Fitting an antibody to a Bowservirus minor tail protein

A protein surface built largely from strands poses a mixed chemical problem. Hydrophobic side chains lie among charges and backbone polar groups, and a binder must cover the former without leaving the latter short of partners. Here the surface belongs to a Bowservirus minor tail protein, and the binder is an antibody Fv. All structures and binding outcomes are computed, not measured.

The target, possibly one domain of the protein: MIITGAFLAESVIGNDGKFYVWGGAVTEWGRPPGASVSIPLVLLLQAEPGDTTTSLPGELFTPDGSSHELRFDVLPAALEGTDVGWLSAGINLGPENPDGRYIILVGDVSLPVRLITRP

The starting design, our initial lead: VH: QVQLVQSGAEVKKPGSSVKVSCKASGGTSVFYIMSWVRQAPGQGLEWMGGIIEHVGKINYAQKFQGRVTITADESTSTAYMELSSLRSEDTAVYYCARLLIGILQNDLDDGDDEDIWGQGTTVTVSS VL: QSALTQPASVSASPGQSITISCTGTSSDVGELLSVSWYQQHPGKAPKLLIFDVSKRPSGVSHRFSGSKSGNTASLTISGLQAEDEADYYCASITLDRSFVFGTGTKVTVL

Predicted structure:
């Protein structure tokens, strides 16, 4: 399974094998004090011959220099019986996650996003 | 299994306000799963506003903009809807619900493909 | 503000199939996005039957199917049963990320 592209967005809605995006190319995410957020991520996918992949790894780098594993389930609907598809997933950040620069690493793609608390 | 339990029926005078509560059980965050829907007697369903799942932002239907305020308290797993300047046509059953709006593919597991509705709160506006 | 338009009522005999239409009434709705269908029995909260045009939640009978063509979505109930007598609503997301219910259809089983 090859990740051929990735991006962050404000909202993603699947419709009839395609997706609609509001506010693509997210680089910042605002939250109320104490709120949890879920930042939409889209992965563009290409299956290899004989591909049985059911999960894709990723990594989240936090502002304090620590890293956390991410996992993205590859459900049958992601490909819809083809070798090219997509999935969407929420990157969850809670109140315990400090404001600052986060980096999402998936495949060969690096996606920085700045978490900001707004009154 | 998530349940939504709403506050009890209310009788209000025109010009007053009503605040309906909706308590979630079963571990679901309230910041991005609640919608408010009303239904007047003999009428259809009417979406008033809600938190868009995955964005954590509250949207309001244009009809209610300026009269409705939706809030949430994560510490008590409770959402609130306040409707001000009540009129007789605001007499209705008010529901809180988790609607499947903007669902992400990795959220289609068992239990994530069902909507969840509160029991409804009857609000009667009469003089 | 624009509503999704449904027929006010549909009736058929047990075992027949019916189709309920749901049409966007203006360009303000745009293409119908993430169409869902709800069933409501008298005195009860609505229940989701179909989401994302044609997908059924776990536990919803295969007798219910959904489709879309252009700006019109359809709910088909095959093998009509007495308990299918209820009100049915479509819903869609608007381009400004709000939610709209259709006008509702009363299904009567003869």
């Amino acid at each position: 399974m090859i990740i051929t592209g990735a991006f962050l967005a404000e909202s993603v809605i699947g419709n009839d094998g395609k997706f609609y995006v509001w506010g693509g190319a997210v680089t910042e995410w605002g939250r109320p004090p104490g709120a949890s957020v879920s930042i939409p991520l889209v992965l563009l996918l290409q299956a290899e011959p004989g591909d049985t992949t059911t999960s894709l790894p990723g990594e989240l780098f936090t502002p304090d220099g620590s890293s956390h594993e991410l996992r993205f389930d590859v459900l049958p609907a992601a490909l819809e019986g083809t070798d090219v598809g997509w999935l969407s997933a929420g990157i969850n950040l809670g109140p315990e996650n400090p404001d600052g620069r986060y980096i999402i690493l998936v495949g060969d793609v690096s996606l920085p996003v700045r978490l900001i608390t707004r009154p | 299994q998530v349940q939504l339990v709403q506050s009890g029926a209310e009788v209000k005078k025109p010009g007053s306000s009503v605040k309906v509560s909706c308590k979630a059980s079963g571990g679901t965050s309230v910041f991005y799963i609640m919608s408010w829907v009303r239904q007047a007697p003999g009428q259809g369903l009417e979406w008033m506003g809600g938190i868009i799942e995955h964005v954590g932002k509250i949207n309001y239907a244009q009809k209610f903009q300026g009269r409705v305020t939706i809030t949430a308290d994560e510490s008590t797993s409770t959402a609130y809807m306040e409707l001000s300047s009540l009129r007789s046509e605001d007499t209705a059953v008010y529901y809180c619900a988790r609607l499947l709006i903007g669902i992400l593919q990795n959220d289609l597991d068992d239990g994530d493909d069902e909507d969840i509705w509160g029991q409804g709160t009857t609000v009667t506006v009469s003089s | 503000q624009s509503a999704l338009t449904q027929p006010a009522s549909v009736s058929a005999s047990p075992g027949q199939s019916i189709t309920i239409s749901c049409t966007g009434t203006s360009s303000d709705v745009g293409e119908l996005l993430s169409v869902s269908w709800y069933q409501q029995h008298p005195g009860k909260a609505p229940k989701l039957l179909i989401f994302d045009v044609s997908k059924r939640p776990s536990g919803v009978s295969h007798r219910f199917s959904g489709s879309k063509s252009g700006n019109t979505a359809s709910l088909t109930i095959s093998g009509l049963q007495a308990e299918d007598e209820a009100d049915y609503y479509c819903a869609s997301i608007t381009l400004d990320r709000s939610f709209v219910f259709g006008t509702g259809t009363k299904v009567t089983v003869l």

Numbering runs sequentially along each chain, not by an antibody scheme. Residues marked VH or VL belong to the binder, and all others to the target.

Do VH Val55Ile and Gln105Arg impair binding? VH Val55 grazes Glu10, Trp29 and Ser38, while VH Gln105 in CDR-H3 rests on Trp86. Yes, predicted binding is impaired, and the starting design stays. No reliable pose emerges, so added bulk or charge is only a possible cause.

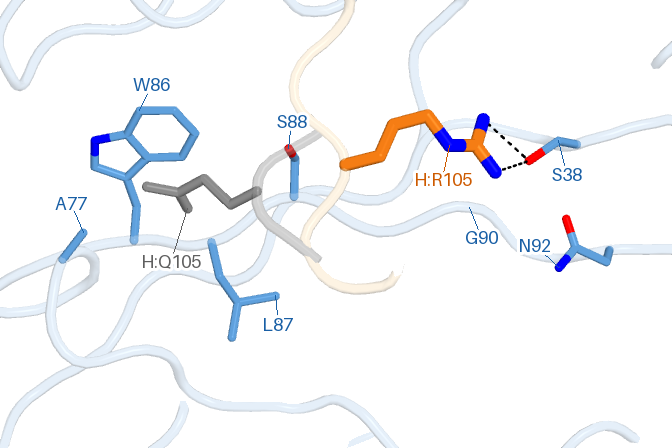
VH Gln105Arg near Trp86, Leu87 and Ser88, with the old side chain gray, the new one orange and target residues blue. In every panel, a dashed line is a polar contact in that particular model; some don't hold up in repeat predictions, and the text doesn't count them.

Is combining VH Val30Ser, Ile101Leu, Asp112Asn and Asp113Leu a neutral change? None of these residues touches the target consistently. No, it is predicted to be highly beneficial, and this becomes the current lead. VH Ser30 hydrogen-bonds to the Ser38 backbone, VH Leu101 brushes Ser11 and Ile13, and the other two still make no lasting contact. Shedding two negative charges may suit an acidic site, but no substitution can be credited alone.

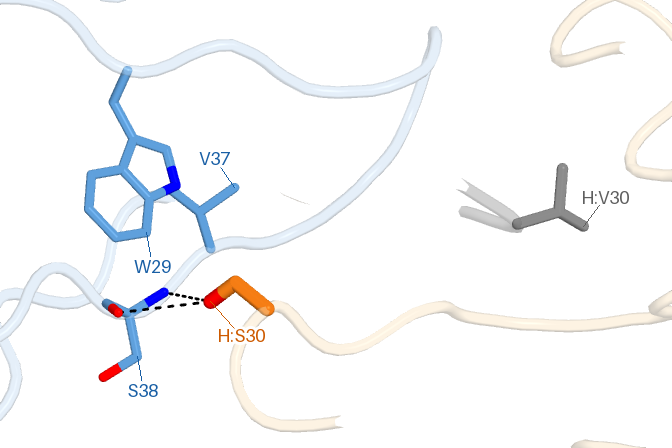
VH Val30Ser near Trp29, Val37 and Ser38, with the old binder laid onto the new pose.

Do VH Thr28Asp, Ser30Asp, Gly102Glu and Leu104Gln make a better or a worse binder? VH Thr28 skims Ala35 and Ser36, VH Ser30 bonds to Ser38, VH Gly102 grazes Ile13, and VH Leu104 lies against Pro40 and Ala89. A much worse one, by prediction, with no dependable placement. Three new acids and a lost hydrophobic contact could each contribute.

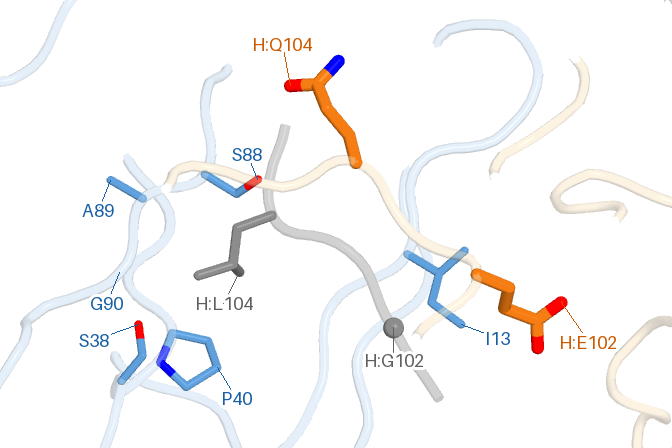
VH Leu104Gln and Gly102Glu near Ile13, Pro40 and Ala89, with the variant laid onto the earlier pose.

Do VL Leu95Ile and Arg97Trp in CDR-L3 weaken binding? VL Leu95 covers Tyr20 and hydrogen-bonds through its backbone to Trp22, while VL Arg97 leans on Trp22 and forms a salt bridge with Glu10. Yes, predicted binding falls sharply, and the pose is uncertain. Tryptophan cannot replace the salt bridge, and isoleucine's branching may disturb the loop.

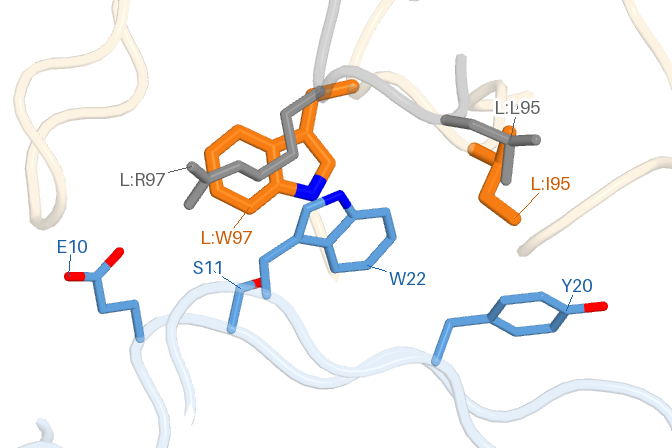
VL Arg97Trp and Leu95Ile near Glu10, Tyr20 and Trp22.

Are VH Asp107Thr and VL Ile93Met neutral together? VH Asp107 hydrogen-bonds to the Gly90 backbone, and VL Ile93 sits against Ile13. No, the pair is predicted to be very detrimental and cannot be placed reliably. Threonine may miss the hydrogen bond, or the longer methionine may crowd Ile13.

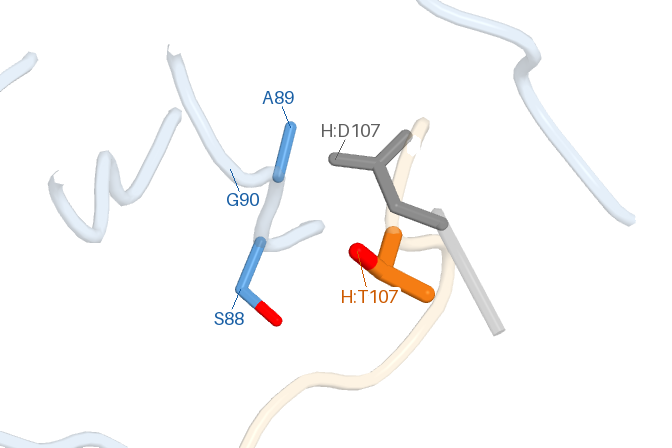
VH Asp107Thr near Ser88, Ala89 and Gly90.

Which way do VH Val55Arg and Gln105Leu move binding? VH Val55 now rests on Glu10, and VH Gln105 lightly meets Leu87 and Ser88. Predicted binding gets much worse, with no trustworthy pose. Arginine near a glutamate looks attractive, but it needs room, and leucine gives up glutamine's ability to form side-chain hydrogen bonds.

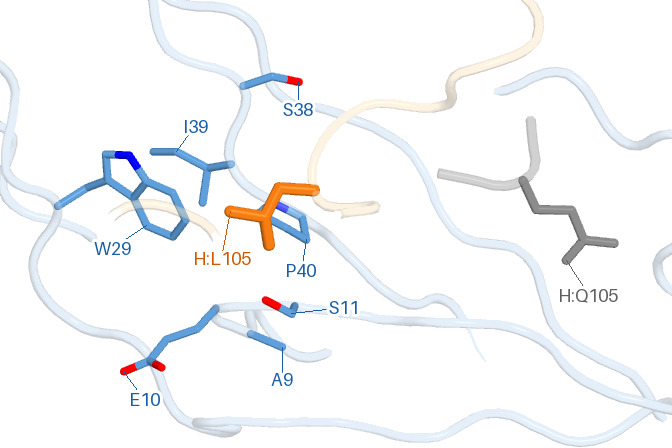
VH Gln105Leu with Glu10, Trp29 and Ser38 drawn, and the variant laid onto the earlier pose.

Does binding suffer from VH Leu101Glu and Asn106Ser with VL Ile93Arg and Leu95Tyr? VH Leu101 brushes Ser11 and Ile13, VH Asn106 grazes Ser88, VL Ile93 contacts Ile13, and VL Leu95 engages Tyr20 and Trp22. Yes, severely, according to a prediction that leaves the pose unresolved. Burying two charges beside hydrophobic Ile13 is a plausible cost.

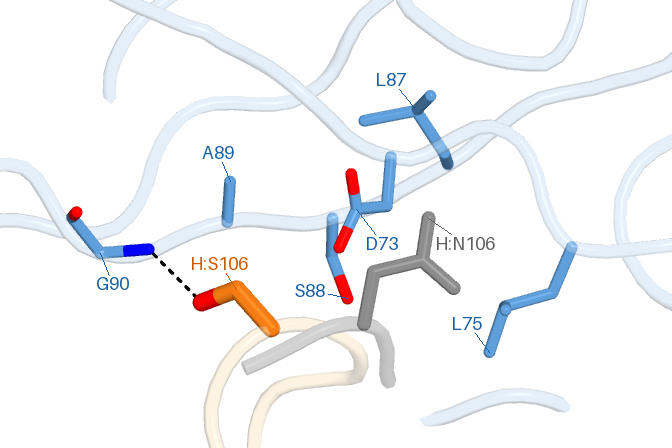
VH Asn106Ser near Leu87, Ser88 and Gly90.

Do VH Leu104Phe and VL Arg97Gly leave binding unchanged? VH Leu104 covers Pro40 and Ala89, and VL Arg97 holds Glu10 and Trp22. No, a large loss is predicted, without a credible pose. Glycine removes the side chain that makes both VL contacts, so we cannot tell whether phenylalanine itself would fit.

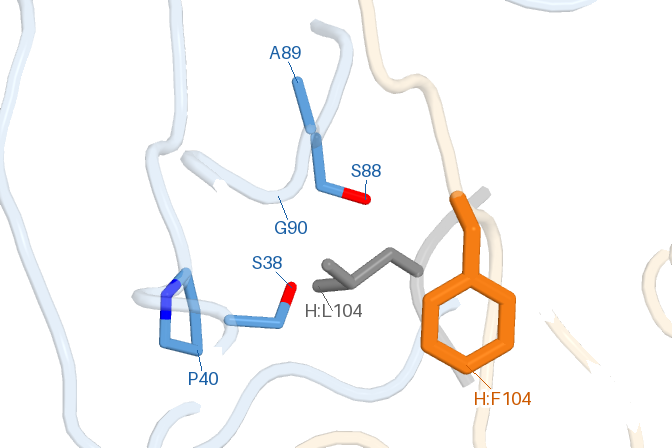
VH Leu104Phe near Pro40, Ser88 and Ala89.

Is the binder better or worse with VH Ser30Gly and VL Glu31Asp? VH Ser30 bonds to the Ser38 backbone, while VL Glu31 in CDR-L1 hydrogen-bonds to Asn15 and Tyr20 near the like-charged Asp16. It is predicted to be far worse. VH Gly30 loses contact, and VL Asp31 loses both hydrogen bonds while staying near Asp16. The combined losses, or a looser CDR-H1, may be responsible.

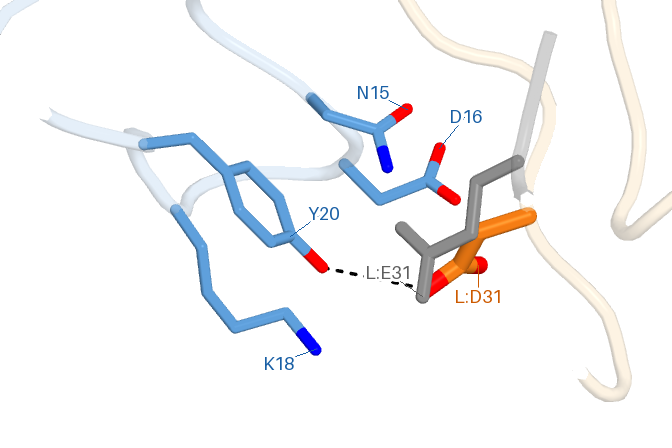
VL Glu31Asp near Asn15, Asp16 and Tyr20.

Do VH Ser30Asn, Phe31Asp and Gly56Tyr with VL Leu32Val impair binding? VH Ser30 bonds to Ser38, VH Phe31 lies on Ser38 and Pro40, VH Gly56 has no regular partner, and VL Leu32 skims Asn15. Yes, predicted binding declines. VH Asp31 gains a hydrogen bond to Ser11, but VH Asn30 only grazes Ser38, and VH Tyr56 and VL Val32 add no contacts. Hydrogen bonds from VH His54 to the Glu10 backbone and VL Glu31 to Asn15 also vanish, so the losses probably outweigh the gain.

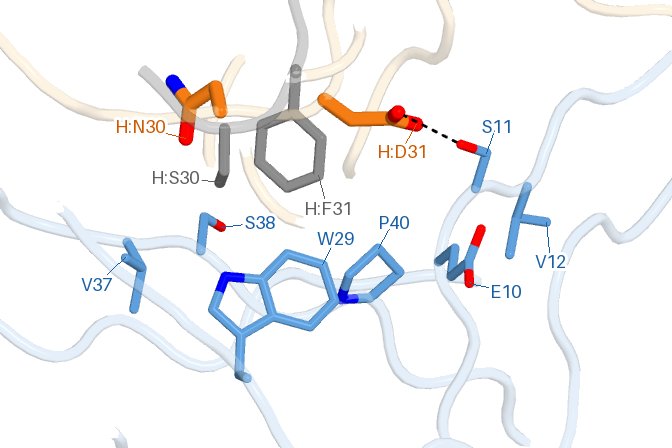
VH Ser30Asn and Phe31Asp near Ser11, Ser38 and Pro40.

Is pairing VH Asp107Val with VL Glu31Ser neutral? The old acids hydrogen-bond to the Gly90 backbone and to Asn15 and Tyr20, respectively. No, it is detrimental in the model. VH Val107 only brushes Ser38 and Asn92, and VL Ser31 only skims Asn15 and Tyr20. Relieving repulsion from Asp16 apparently does not repay the lost bonds.

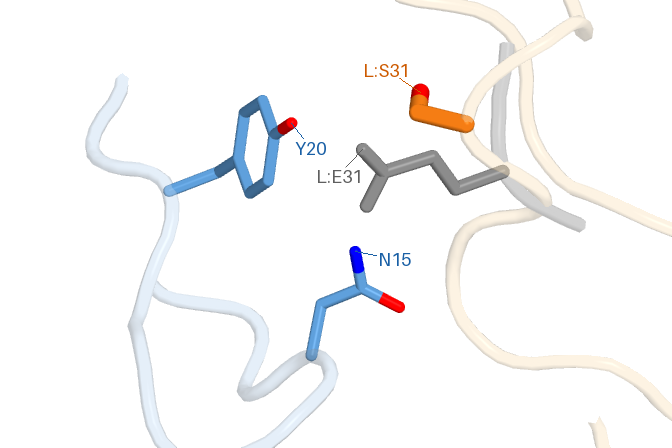
VL Glu31Ser near Asn15 and Tyr20.

Do VH His54Ile, Leu101Asn, Gly102Val and Leu104Ser help or hurt? VH His54 in CDR-H2 bonds to the Glu10 backbone and leans on Trp29, VH Leu101 and Gly102 graze Ile13, and VH Leu104 covers Pro40 and Ala89. They hurt predicted binding greatly, and no clear pose is found. Losing histidine's polar ring and both hydrophobic leucines probably removes several supports at once.

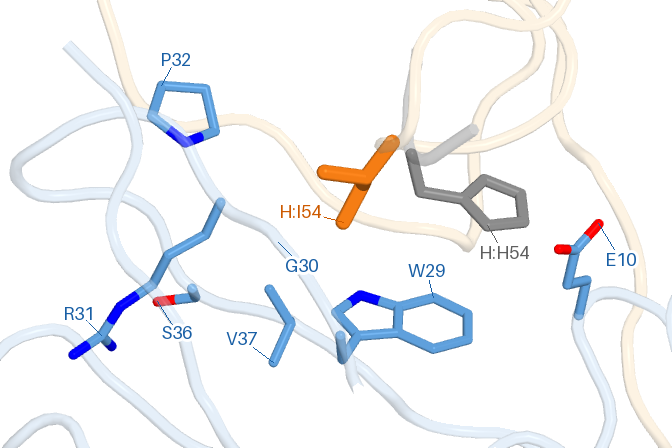
VH His54Ile near Glu10, Trp29 and Pro32.

Do VH Phe31Gln and VL Glu31Asp weaken binding? VH Phe31 rests on Ser38 and Pro40, and VL Glu31 bonds to Asn15 and Tyr20. No, predicted binding improves, and both pass into the current lead. VH Gln31 hydrogen-bonds to the Val12 backbone, VH Leu101 settles against Ile13, and VH Gln105 meets Phe72 and Asp73. VL Asp31 again loses its bonds and stays near Asp16, and VH Ser30 releases Ser38. Those losses also occurred in the trial with VH Ser30Gly, so they cannot alone explain that result. The glutamine may be reseating the binder, though it is never tested alone.

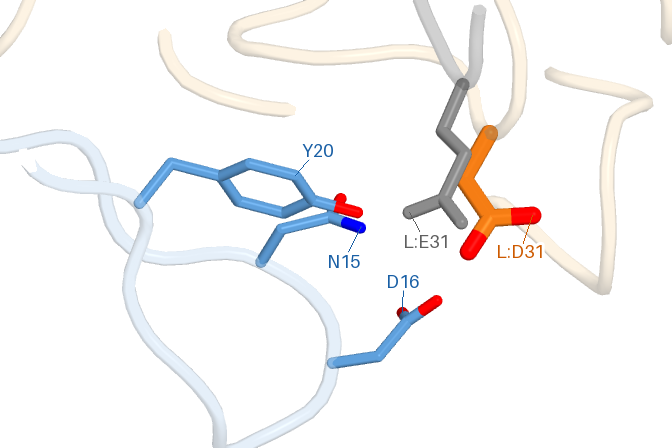
VL Glu31Asp beside Asn15, Asp16 and Tyr20.

Is trimming with VH Ile103Val and VL Ile93Val neutral? VH Ile103 grazes Ser88, and VL Ile93 contacts Ile13. No, it is predicted to be beneficial, and both are carried forward. The valines keep those contacts. VH Gln105 trades packing against Phe72 and Asp73 for Leu87, and VH Asn106 bonds to the Gly90 backbone, although VH Leu104 leaves Gly90 and VH Asp109 nears the like-charged Asp73. Smaller side chains may let CDR-H3 settle differently.

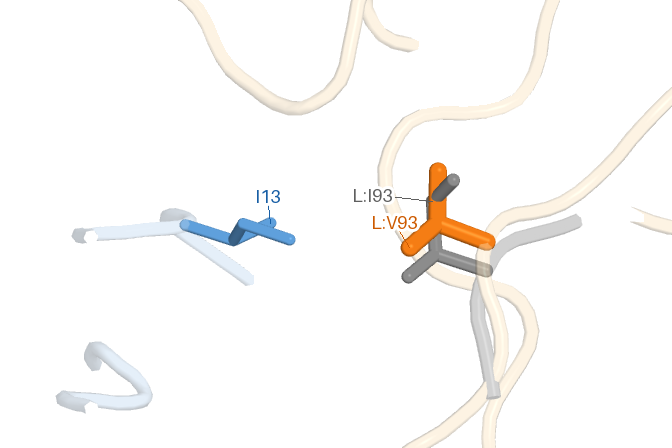
VL Ile93Val beside Ile13.

This design is the best overall, with a confidently modelled interface and far better predicted binding than the start. It carries VH Val30Ser, Phe31Gln, Ile101Leu, Ile103Val, Asp112Asn and Asp113Leu, plus VL Glu31Asp and Ile93Val.

Its sequence: VH: QVQLVQSGAEVKKPGSSVKVSCKASGGTSSQYIMSWVRQAPGQGLEWMGGIIEHVGKINYAQKFQGRVTITADESTSTAYMELSSLRSEDTAVYYCARLLLGVLQNDLDDGNLEDIWGQGTTVTVSS VL: QSALTQPASVSASPGQSITISCTGTSSDVGDLLSVSWYQQHPGKAPKLLIFDVSKRPSGVSHRFSGSKSGNTASLTISGLQAEDEADYYCASVTLDRSFVFGTGTKVTVL

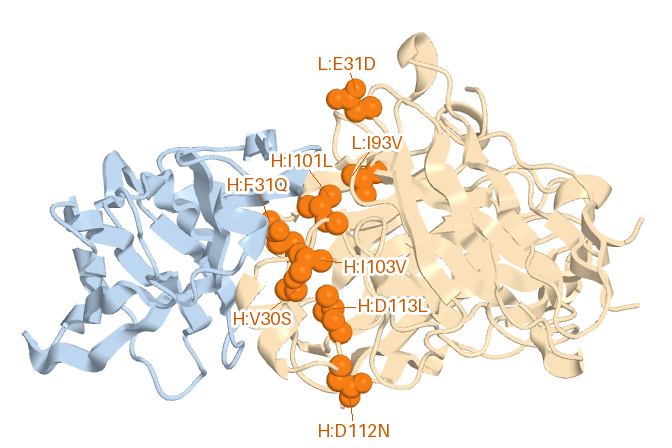
The whole final complex, with the target pale blue, the binder pale orange and side chains that differ from the start as orange spheres.

For this target, the predictions favor modest aliphatic side chains over the hydrophobic patches: VH Leu101 and VL Val93 at Ile13, VH Leu104 at Pro40 and Ala89, VH Val55 against Glu10, and VL Leu33 and Leu95 at Tyr20. They favor polar partners for exposed backbone: VH Gln31 for Val12, VH His54 for Glu10, VH Gln105 for Asp73 and Ser88, and VH Asn106 for Gly90. VL Asp31 bonds to Tyr20 in the final model. Complementary charges complete the interface, with VL Arg97 pairing with Glu10 while leaning on Trp22, and the framework residues VL Lys68 and VH Glu74 pairing with Asp16 and Arg118.

The predictions discourage charge or extra bulk beside Ile13, clusters of new acids, and replacing VL Arg97 or VH Asp107. Because every trial combines substitutions, these preferences remain inferences about individual positions.